The target is a BppU N-terminal domain-containing protein from Pseudomonadota, possibly one domain of a longer chain: MAVTVKSAENFSIDQGADFSRTLTVTTDGTTAYDISGLTLQAQMRKSYASTAATTFTCTIVSGTAGTYKLELTDVVTAALDGDTRYVYDVELILADSTIEKVHHGIITVNAEATKI

The starting design is an 88-residue minibinder: SSEEDEEDDAAVRGLSREQQEDYYQNLILDALEAGDRRAAKRAFRRMLRALPELAAPLQQRIQNNPYRVAFDMIYGGPDDPEFRALLA

Folding the sequences together gives this model.
Amino acid sequence: MAVTVKSAENFSIDQGADFSRTLTVTTDGTTAYDISGLTLQAQMRKSYASTAATTFTCTIVSGTAGTYKLELTDVVTAALDGDTRYVYDVELILADSTIEKVHHGIITVNAEATKI
Amino acid sequence: SSEEDEEDDAAVRGLSREQQEDYYQNLILDALEAGDRRAAKRAFRRMLRALPELAAPLQQRIQNNPYRVAFDMIYGGPDDPEFRALLA
Repeated sequence: MAVTVKSAENFSIDQGADFSRTLTVTTDGTTAYDISGLTLQAQMRKSYASTAATTFTCTIVSGTAGTYKLELTDVVTAALDGDTRYVYDVELILADSTIEKVHHGIITVNAEATKI
Repeated sequence: SSEEDEEDDAAVRGLSREQQEDYYQNLILDALEAGDRRAAKRAFRRMLRALPELAAPLQQRIQNNPYRVAFDMIYGGPDDPEFRALLA
């Protein structure tokens, strides 16, 4: 039985720029779930046929507030395909080792115009 | 309409599997971005009819399966009765 609610969050990543997005784990869309000391894992991919995945750095911002951030460096975002949509999900590993999907969505990667 | 869908599905049937997957994935993603869950379910069902070999990988619990991520956005998970009915 799930103790968190899976939320849909869509966003854009600018190719070649640092990316950071703060998200909140909740039990019901409103009530924060305490994620202190827990692990989050997240990847994005273009399609099933693609074996390549891009792994986010996941950092807890406030465990008691349920807040964490997904981050990619500019080097990582520069390697993404511009003007392309990816899908992603975020897994929270609970204290009993149960895995819950807490966020998922569509990522649009905007192609960079500046190449210097 | 179902007639337009059948004509569109027929038009893509001659493409490579990768091209057909791209076509249906974009239909699903377009519908999800529009907030039209019914259209997303319709596009997903059309994909499974055209590419029935995708049914088995979609049931696998593997990390970051892109069809599984899109499926989870459409349905509530692998135990969703509507999804199970599609694979029956």

The site on the target combines strand residues, including Arg85, Val87, Asp89 and His104 to Ile106, with loop residues, including Lys6 and Lys46 to Ala49. From helix 2 of the binder, Asn26, Asp30 and Glu33 make polar contacts with the target's Arg85, Leu29 lies against Arg85 and Ile106, and Gln25 reaches Lys46 and Ser47. A binder loop sets Tyr67 against the target's Tyr48. From helix 5, Val69 meets Val87 and Asp89, Asp72 pairs with Lys6, and Met73 covers His104 to Ile106.

Every structure and outcome here is a computed prediction, and none is a laboratory measurement. Each design makes one or more replacements in the binder and is compared with the reference, the best design up to that point, which is initially the starting design.

Does L29R improve complementarity at the interface with the target?

Result: No, predicted binding worsens sharply. In the reference, the binder's Leu29 rests against the target's Arg85 and Ile106. With arginine there, the binder can no longer be placed reliably on the target. A likely reason is that a long, positive side chain suits neither the greasy Ile106 nor the equally positive Arg85.

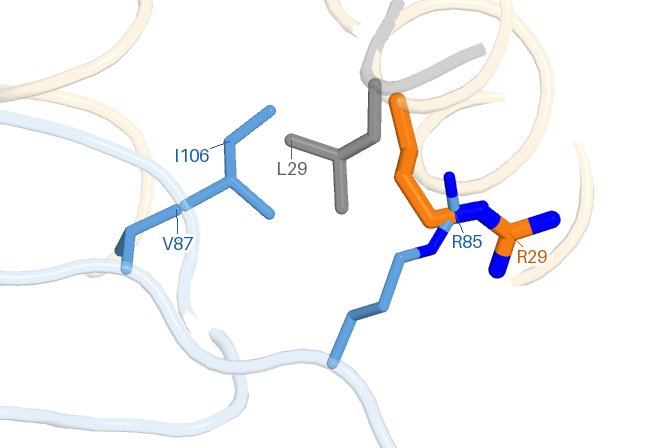
L29R laid onto the earlier design's pose near the target's Arg85, Val87 and Ile106, with the old side chain gray, the new one orange and target residues blue. In every panel, a dashed line is a polar contact in that particular model; the text follows the consensus of the predictions, so the two can differ.

Is Q25F+L29I+Q63V an upgrade?

Result: No, more of a predicted sidegrade, so the reference stays. In helix 2, Phe25 gives up glutamine's hydrogen bond to the backbone of the target's Lys46, keeps Ser47 and adds Val87. Ile29 meets the same Arg85 and Ile106 as leucine does, and Val63, in a loop, settles against the target's Glu91, which glutamine only grazes. Elsewhere, the binder's Pro66 gains contact with Arg45 and its Glu33 loses contact with Ile106. Isoleucine seems a tolerable stand-in for leucine, although gains and losses among the three replacements could be cancelling.

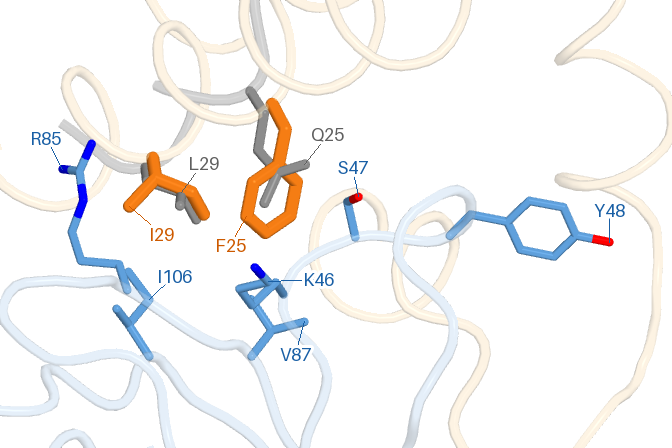
Q25F+L29I with the target's Lys46, Ser47, Tyr48, Arg85, Val87 and Ile106.

Does the N26E+N64D+M73Y variant bind the target more tightly than the reference does?

Result: No, it is predicted to bind less tightly. In the reference, the binder's Asn26 hydrogen-bonds to Arg85, its loop residue Asn64 brushes Arg45, and its Met73 lies across His104, Gly105 and Ile106. The variant yields no dependable model of the complex. Adding acids near target arginines sounds attractive, and a rigid tyrosine ring might fit poorly where methionine can bend, but no single replacement can be blamed.

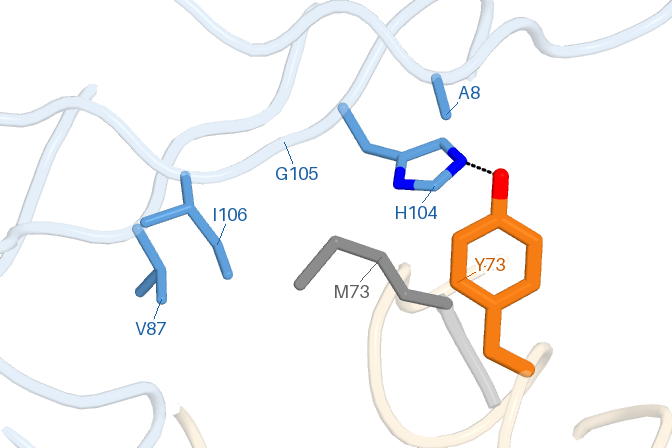
M73Y with the target's Ala8, Val87, His104, Gly105 and Ile106.

Does E33R improve the fit to the target?

Result: No, modelled binding becomes much worse. Glu33, in the binder's helix 2, forms a salt bridge with the target's Arg85 and touches Ile106. With arginine in its place, the binding arrangement becomes uncertain. Reversing the charge probably turns an attraction to Arg85 into a repulsion.

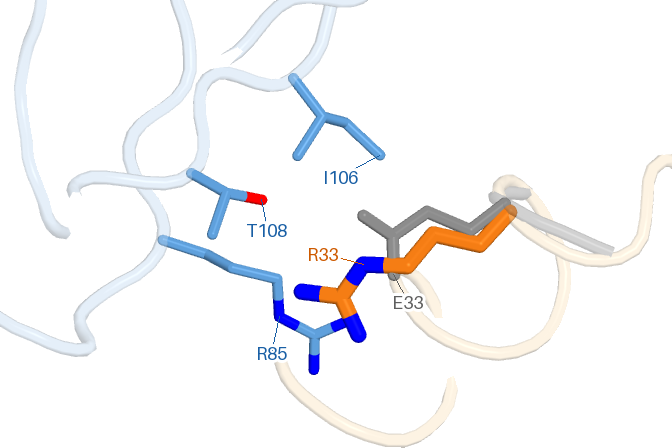
E33R laid onto the earlier design's pose, with the target's Arg85, Ile106 and Thr108.

Is L29F+D30E+E33Y an upgrade?

Result: No, a large predicted downgrade. All three original binder residues contact the target's Arg85, Leu29 by packing and the two acids through salt bridges. The variant brings in two aromatic rings, lengthens one acid and removes the other, and no convincing complex emerges. The cluster around Arg85 appears sensitive to remodelling, though this design cannot show which change matters.

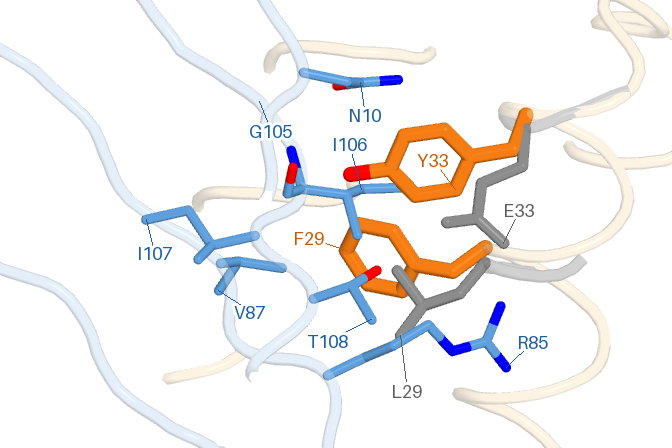
L29F+E33Y laid onto the earlier design's pose, with the target's Asn10, Arg85, Val87 and Gly105 to Thr108.

Does the F71V variant bind more tightly than the reference?

Result: Yes, more tightly according to the prediction, and it becomes the reference. Position 71 lies in the binder's helix 5, and neither phenylalanine nor valine makes lasting contact with the target. The one new contact is between the binder's Pro66 and the target's Arg45, but that also appears in Q25F+L29I+Q63V without an overall gain. The smaller side chain may let helix 5 settle differently; the contacts alone do not explain the improvement.

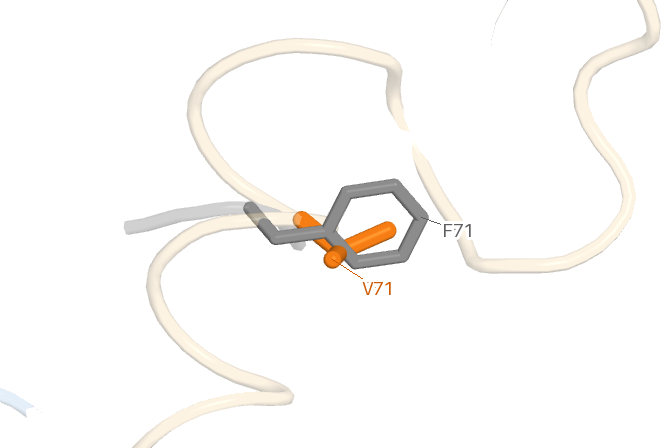
F71V, with no target residue close enough to be drawn.

Does Y67W improve complementarity with the target?

Result: No, predicted binding is essentially unchanged, and Tyr67 stays. In this binder loop, tryptophan leans on the target's Tyr48 just as tyrosine does, while the neighboring Pro66 loses its own contact with Tyr48. Either aromatic ring seems able to serve, and the larger one brings no evident benefit.

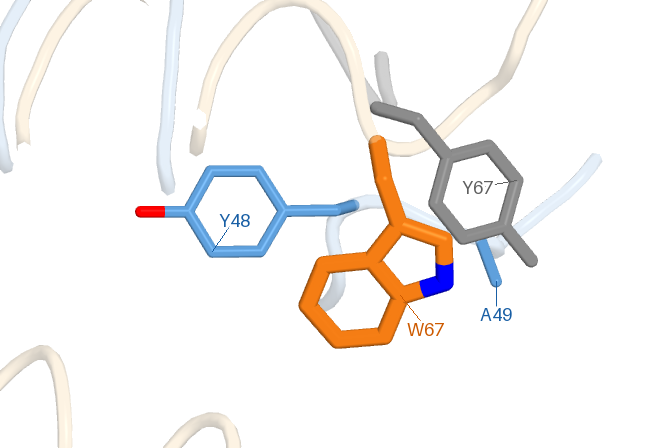
Y67W with the target's Tyr48 and Ala49.

Is D30W an upgrade?

Result: No, it is predicted to be a severe downgrade. The binder's Asp30 forms a salt bridge with the target's Arg85, and the tryptophan variant has no trustworthy docked position. Tryptophan can stack against arginine in other settings, but here its bulk is apparently a poor exchange for a small, charged partner.

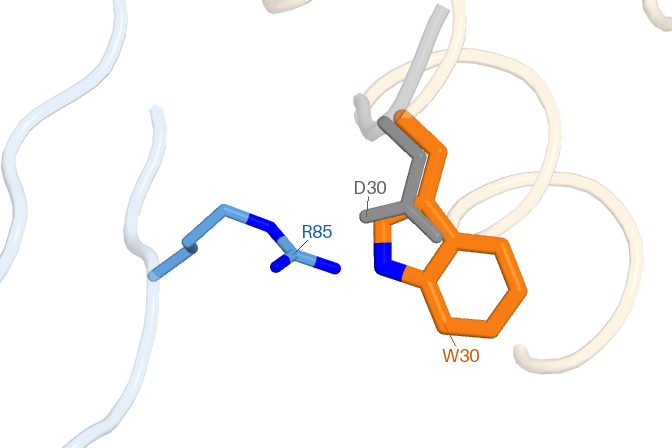
D30W with the target's Arg85.

Does the M73T variant hold the target more tightly than the reference does?

Result: No, less tightly in the model. The binder's Met73 spans the target's His104, Gly105 and Ile106, whereas threonine touches only His104, to which it forms a hydrogen bond. The surroundings shift too: the binder's Pro66 trades Arg45 and Tyr48 for Ala49, Val69 gains Tyr48, and Glu33 loses Ile106. Threonine may be too short to cover this stretch of strand, and its branched side chain is also less suited to a helix.

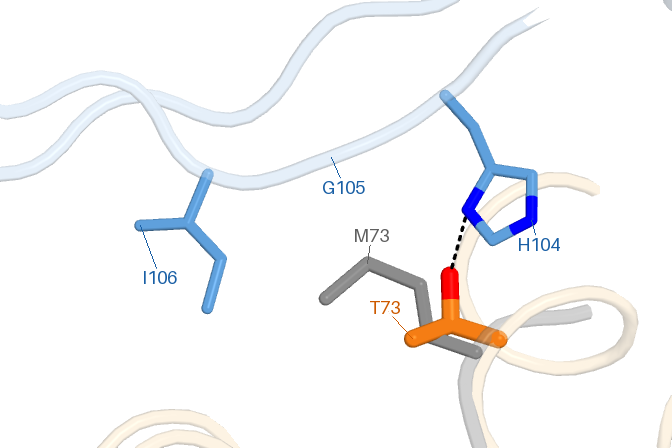
M73T with the target's His104, Gly105 and Ile106.

Does E33D improve complementarity at the interface?

Result: No, computed binding worsens greatly. The binder's Asp33 still forms a salt bridge with the target's Arg85, but it no longer reaches Ile106. That lost contact is unlikely to be the whole story, since Q25F+L29I+Q63V also loses it and holds level. Being one carbon shorter, aspartate may strain the geometry of the salt bridge, and it favors a helix less than glutamate does. Taken with E33R, this suggests that both charge and length matter here.

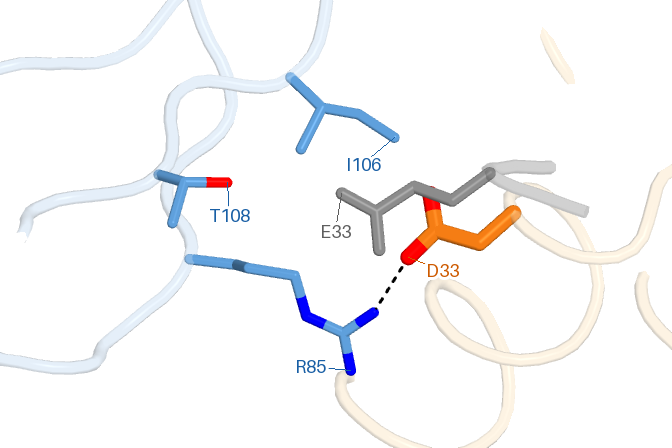
E33D with the target's Arg85, Ile106 and Thr108.

Is L29F an upgrade?

Result: No, a major downgrade in the prediction. On its own, exchanging the binder's Leu29 for phenylalanine leaves the complex without a well-defined arrangement. The space against the target's Arg85 and Ile106 seems to accept leucine or isoleucine but neither a broad ring nor a long, charged chain. This replacement could be enough to account for the outcome of L29F+D30E+E33Y, which therefore says little about the other two.

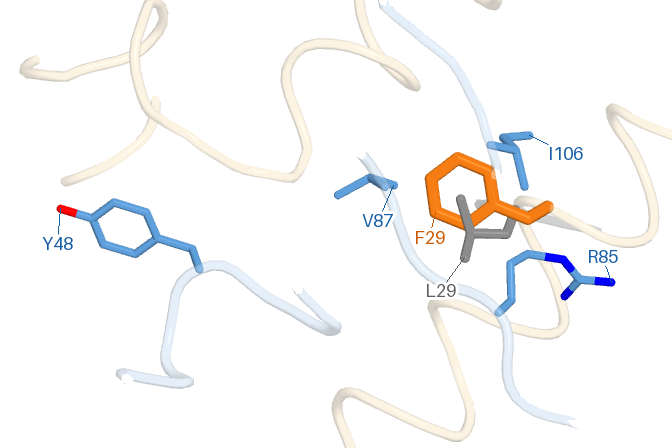
L29F with the target's Tyr48, Arg85, Val87 and Ile106.

Does the M73Q variant bind more tightly than the reference?

Result: Yes, it is expected to bind more tightly, and it becomes the reference, retaining F71V. Where methionine only packs against the target's His104 to Ile106, Gln73 hydrogen-bonds to Tyr48 and to the backbone of Gly105 while resting against Tyr48 and His104. The binder's Leu29 gains Val87, Leu32 gains Ile106 and Val69 gains Tyr48, while Glu33 loses Ile106 and Pro66 loses Arg45 and Tyr48. Glutamine probably suits the spot because it has methionine's reach and flexibility plus an amide that can link the target's loop and strand. Neither short threonine nor rigid tyrosine offers that combination.

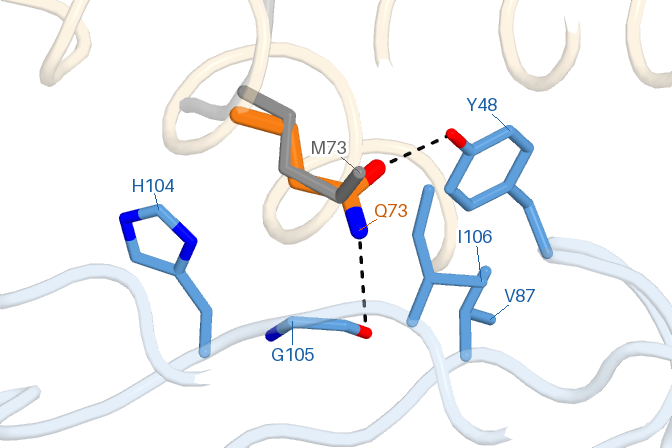
M73Q with the target's Tyr48, Val87, His104, Gly105 and Ile106.

Does Y67M make the binder more complementary to the target?

Result: No, predicted binding falls off steeply. In the current reference, the binder's Tyr67 sits against the target's Tyr48 and Ala49. With methionine, the model cannot settle on how the proteins meet. Since tryptophan is tolerated here, the target's loop appears to need a flat aromatic surface that a flexible hydrophobic chain cannot supply.

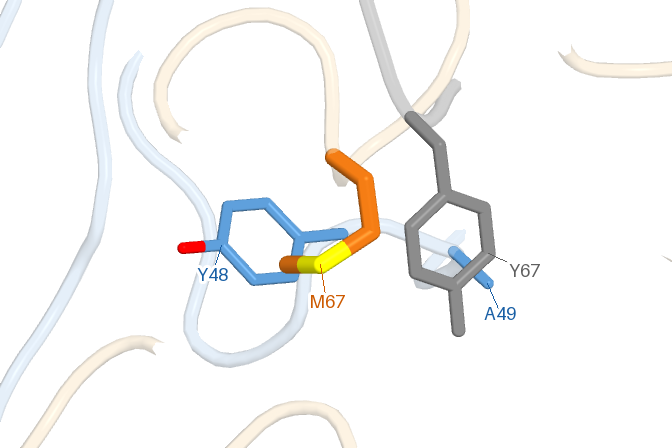
Y67M laid onto the earlier design's pose, with the target's Tyr48 and Ala49.

Is S2D an upgrade?

Result: No, a sidegrade by prediction, and it is not carried forward. Position 2 is at the start of the binder's helix 1, where neither serine nor aspartate engages the target. An extra negative charge there seems to matter little.

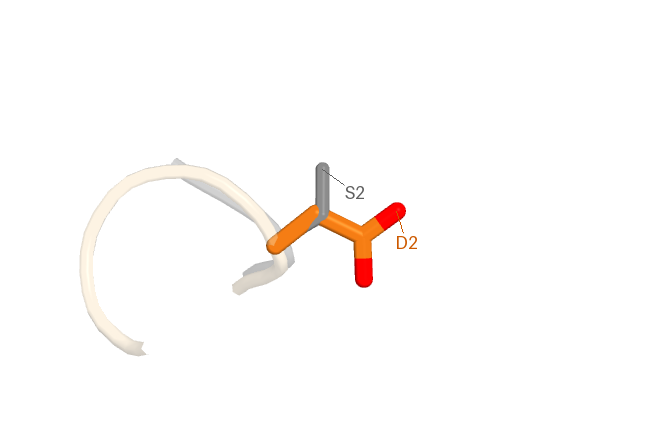
S2D, with no target residue near enough to be drawn.

Does the R17P variant bind the target more tightly than the reference does?

Result: No, its modelled binding is weaker. Neither Arg17 nor Pro17 keeps up any contact with the target, so the interface offers no explanation. Proline restricts the backbone and might alter the start of the binder's helix 2, which carries the residues facing the target's Arg85.

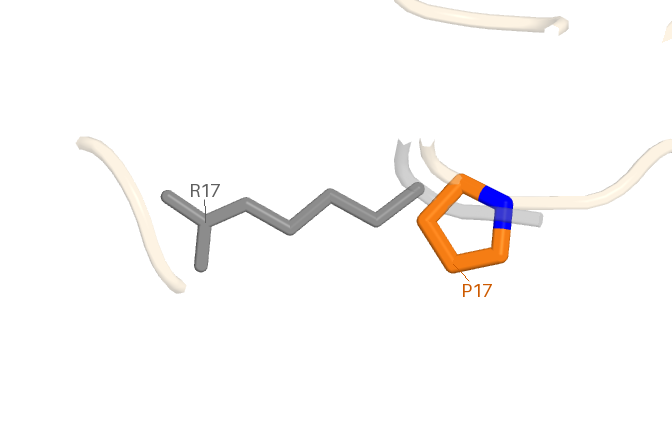
R17P, with no target residue within drawing range.

Does R68D improve complementarity with the target?

Result: No, binding is predicted to worsen. Arg68, in the binder's helix 5, lies close to the like-charged Lys6 of the target and packs against Lys101. Aspartate looks like a natural partner for two lysines, yet it forms no salt bridge with either and only skims Lys101. The packing of the long arginine side chain may be worth more than relief from the repulsion.

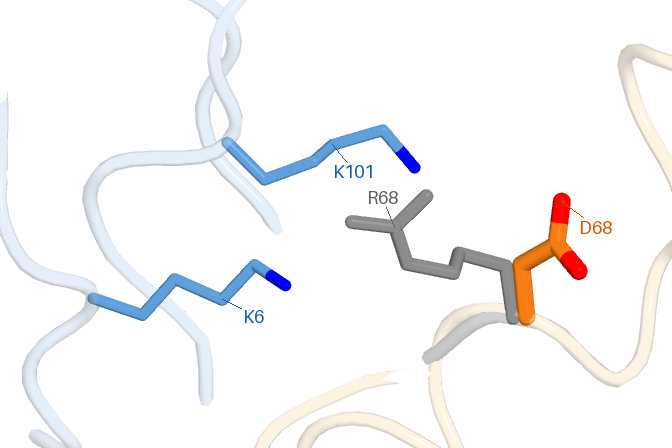
R68D with the target's Lys6 and Lys101.

Is A11R+Q59R+Q63R an upgrade?

Result: Yes, a predicted upgrade, and it becomes the reference. Binder positions 11, in helix 1, and 59, in helix 4, have no persistent target contact before or after. In the loop, Gln63 grazes the target's Lys101, and Arg63 grazes Ile99 instead. Such faint contacts do not explain the gain. The arginines might help by offsetting the binder's negative charge or by steadying its fold, but none can be credited individually.

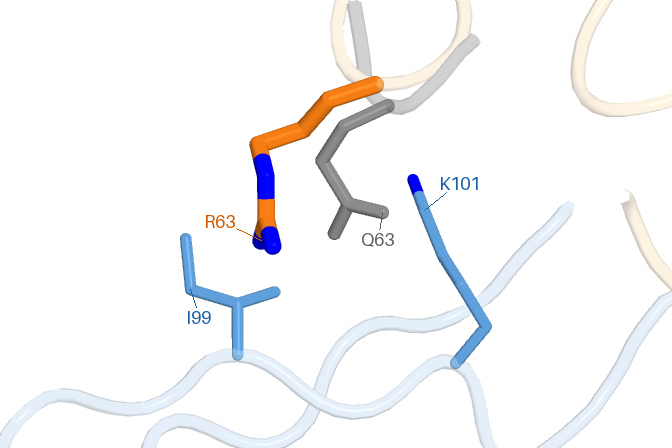
Q63R with the target's Ile99 and Lys101.

This last reference is the best design overall. It carries A11R+Q59R+Q63R+F71V+M73Q, has a confidently modelled interface, and is predicted to bind far better than the starting design.

Its sequence is: SSEEDEEDDARVRGLSREQQEDYYQNLILDALEAGDRRAAKRAFRRMLRALPELAAPLRQRIRNNPYRVAVDQIYGGPDDPEFRALLA

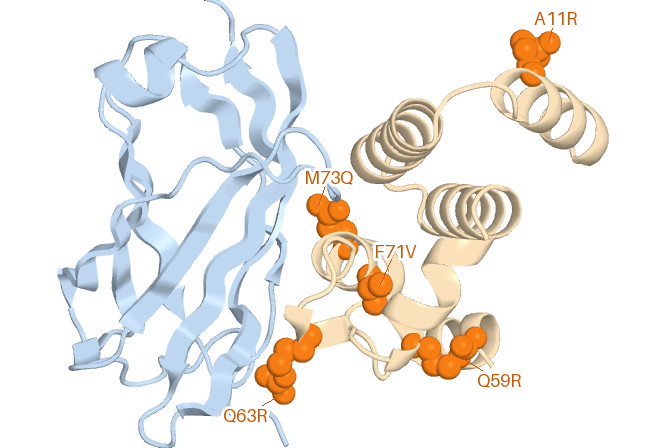
The whole final complex, with the target pale blue, the binder pale orange and the side chains that differ from the start shown as orange spheres.

The predictions favor a binder that surrounds the target's Arg85 from helix 2, with aspartate at 30 and the longer glutamate at 33 forming salt bridges and Asn26 adding a hydrogen bond. Among them, position 29 needs a medium-sized aliphatic side chain such as leucine, lying against Arg85, Val87 and Ile106.

The other anchor is the target's Tyr48, which in the final model is enclosed by the binder's Gln25, Ile28, Tyr67, Val69, Ala70 and Gln73. The predictions favor an aromatic ring at 67 and a long, flexible hydrogen-bonding side chain at 73, where glutamine links Tyr48 to the Gly105 backbone. At the edge, arginine is preferred to aspartate at 68 beside the target's Lys101, while the binder's Asp72 and the Gly76 backbone engage Lys6, contacts that are not tested by replacement. Away from the main contacts, valine at 71 and the arginines at 11, 59 and 63, taken as a set, are favored for reasons that remain unclear.

The replacements to avoid, on these predictions, are a positive charge or bulky ring at 29, a large ring in place of the acid at 30, a shortened or reversed charge at 33, loss of the ring at 67, a short side chain at 68 or 73, and proline at 17.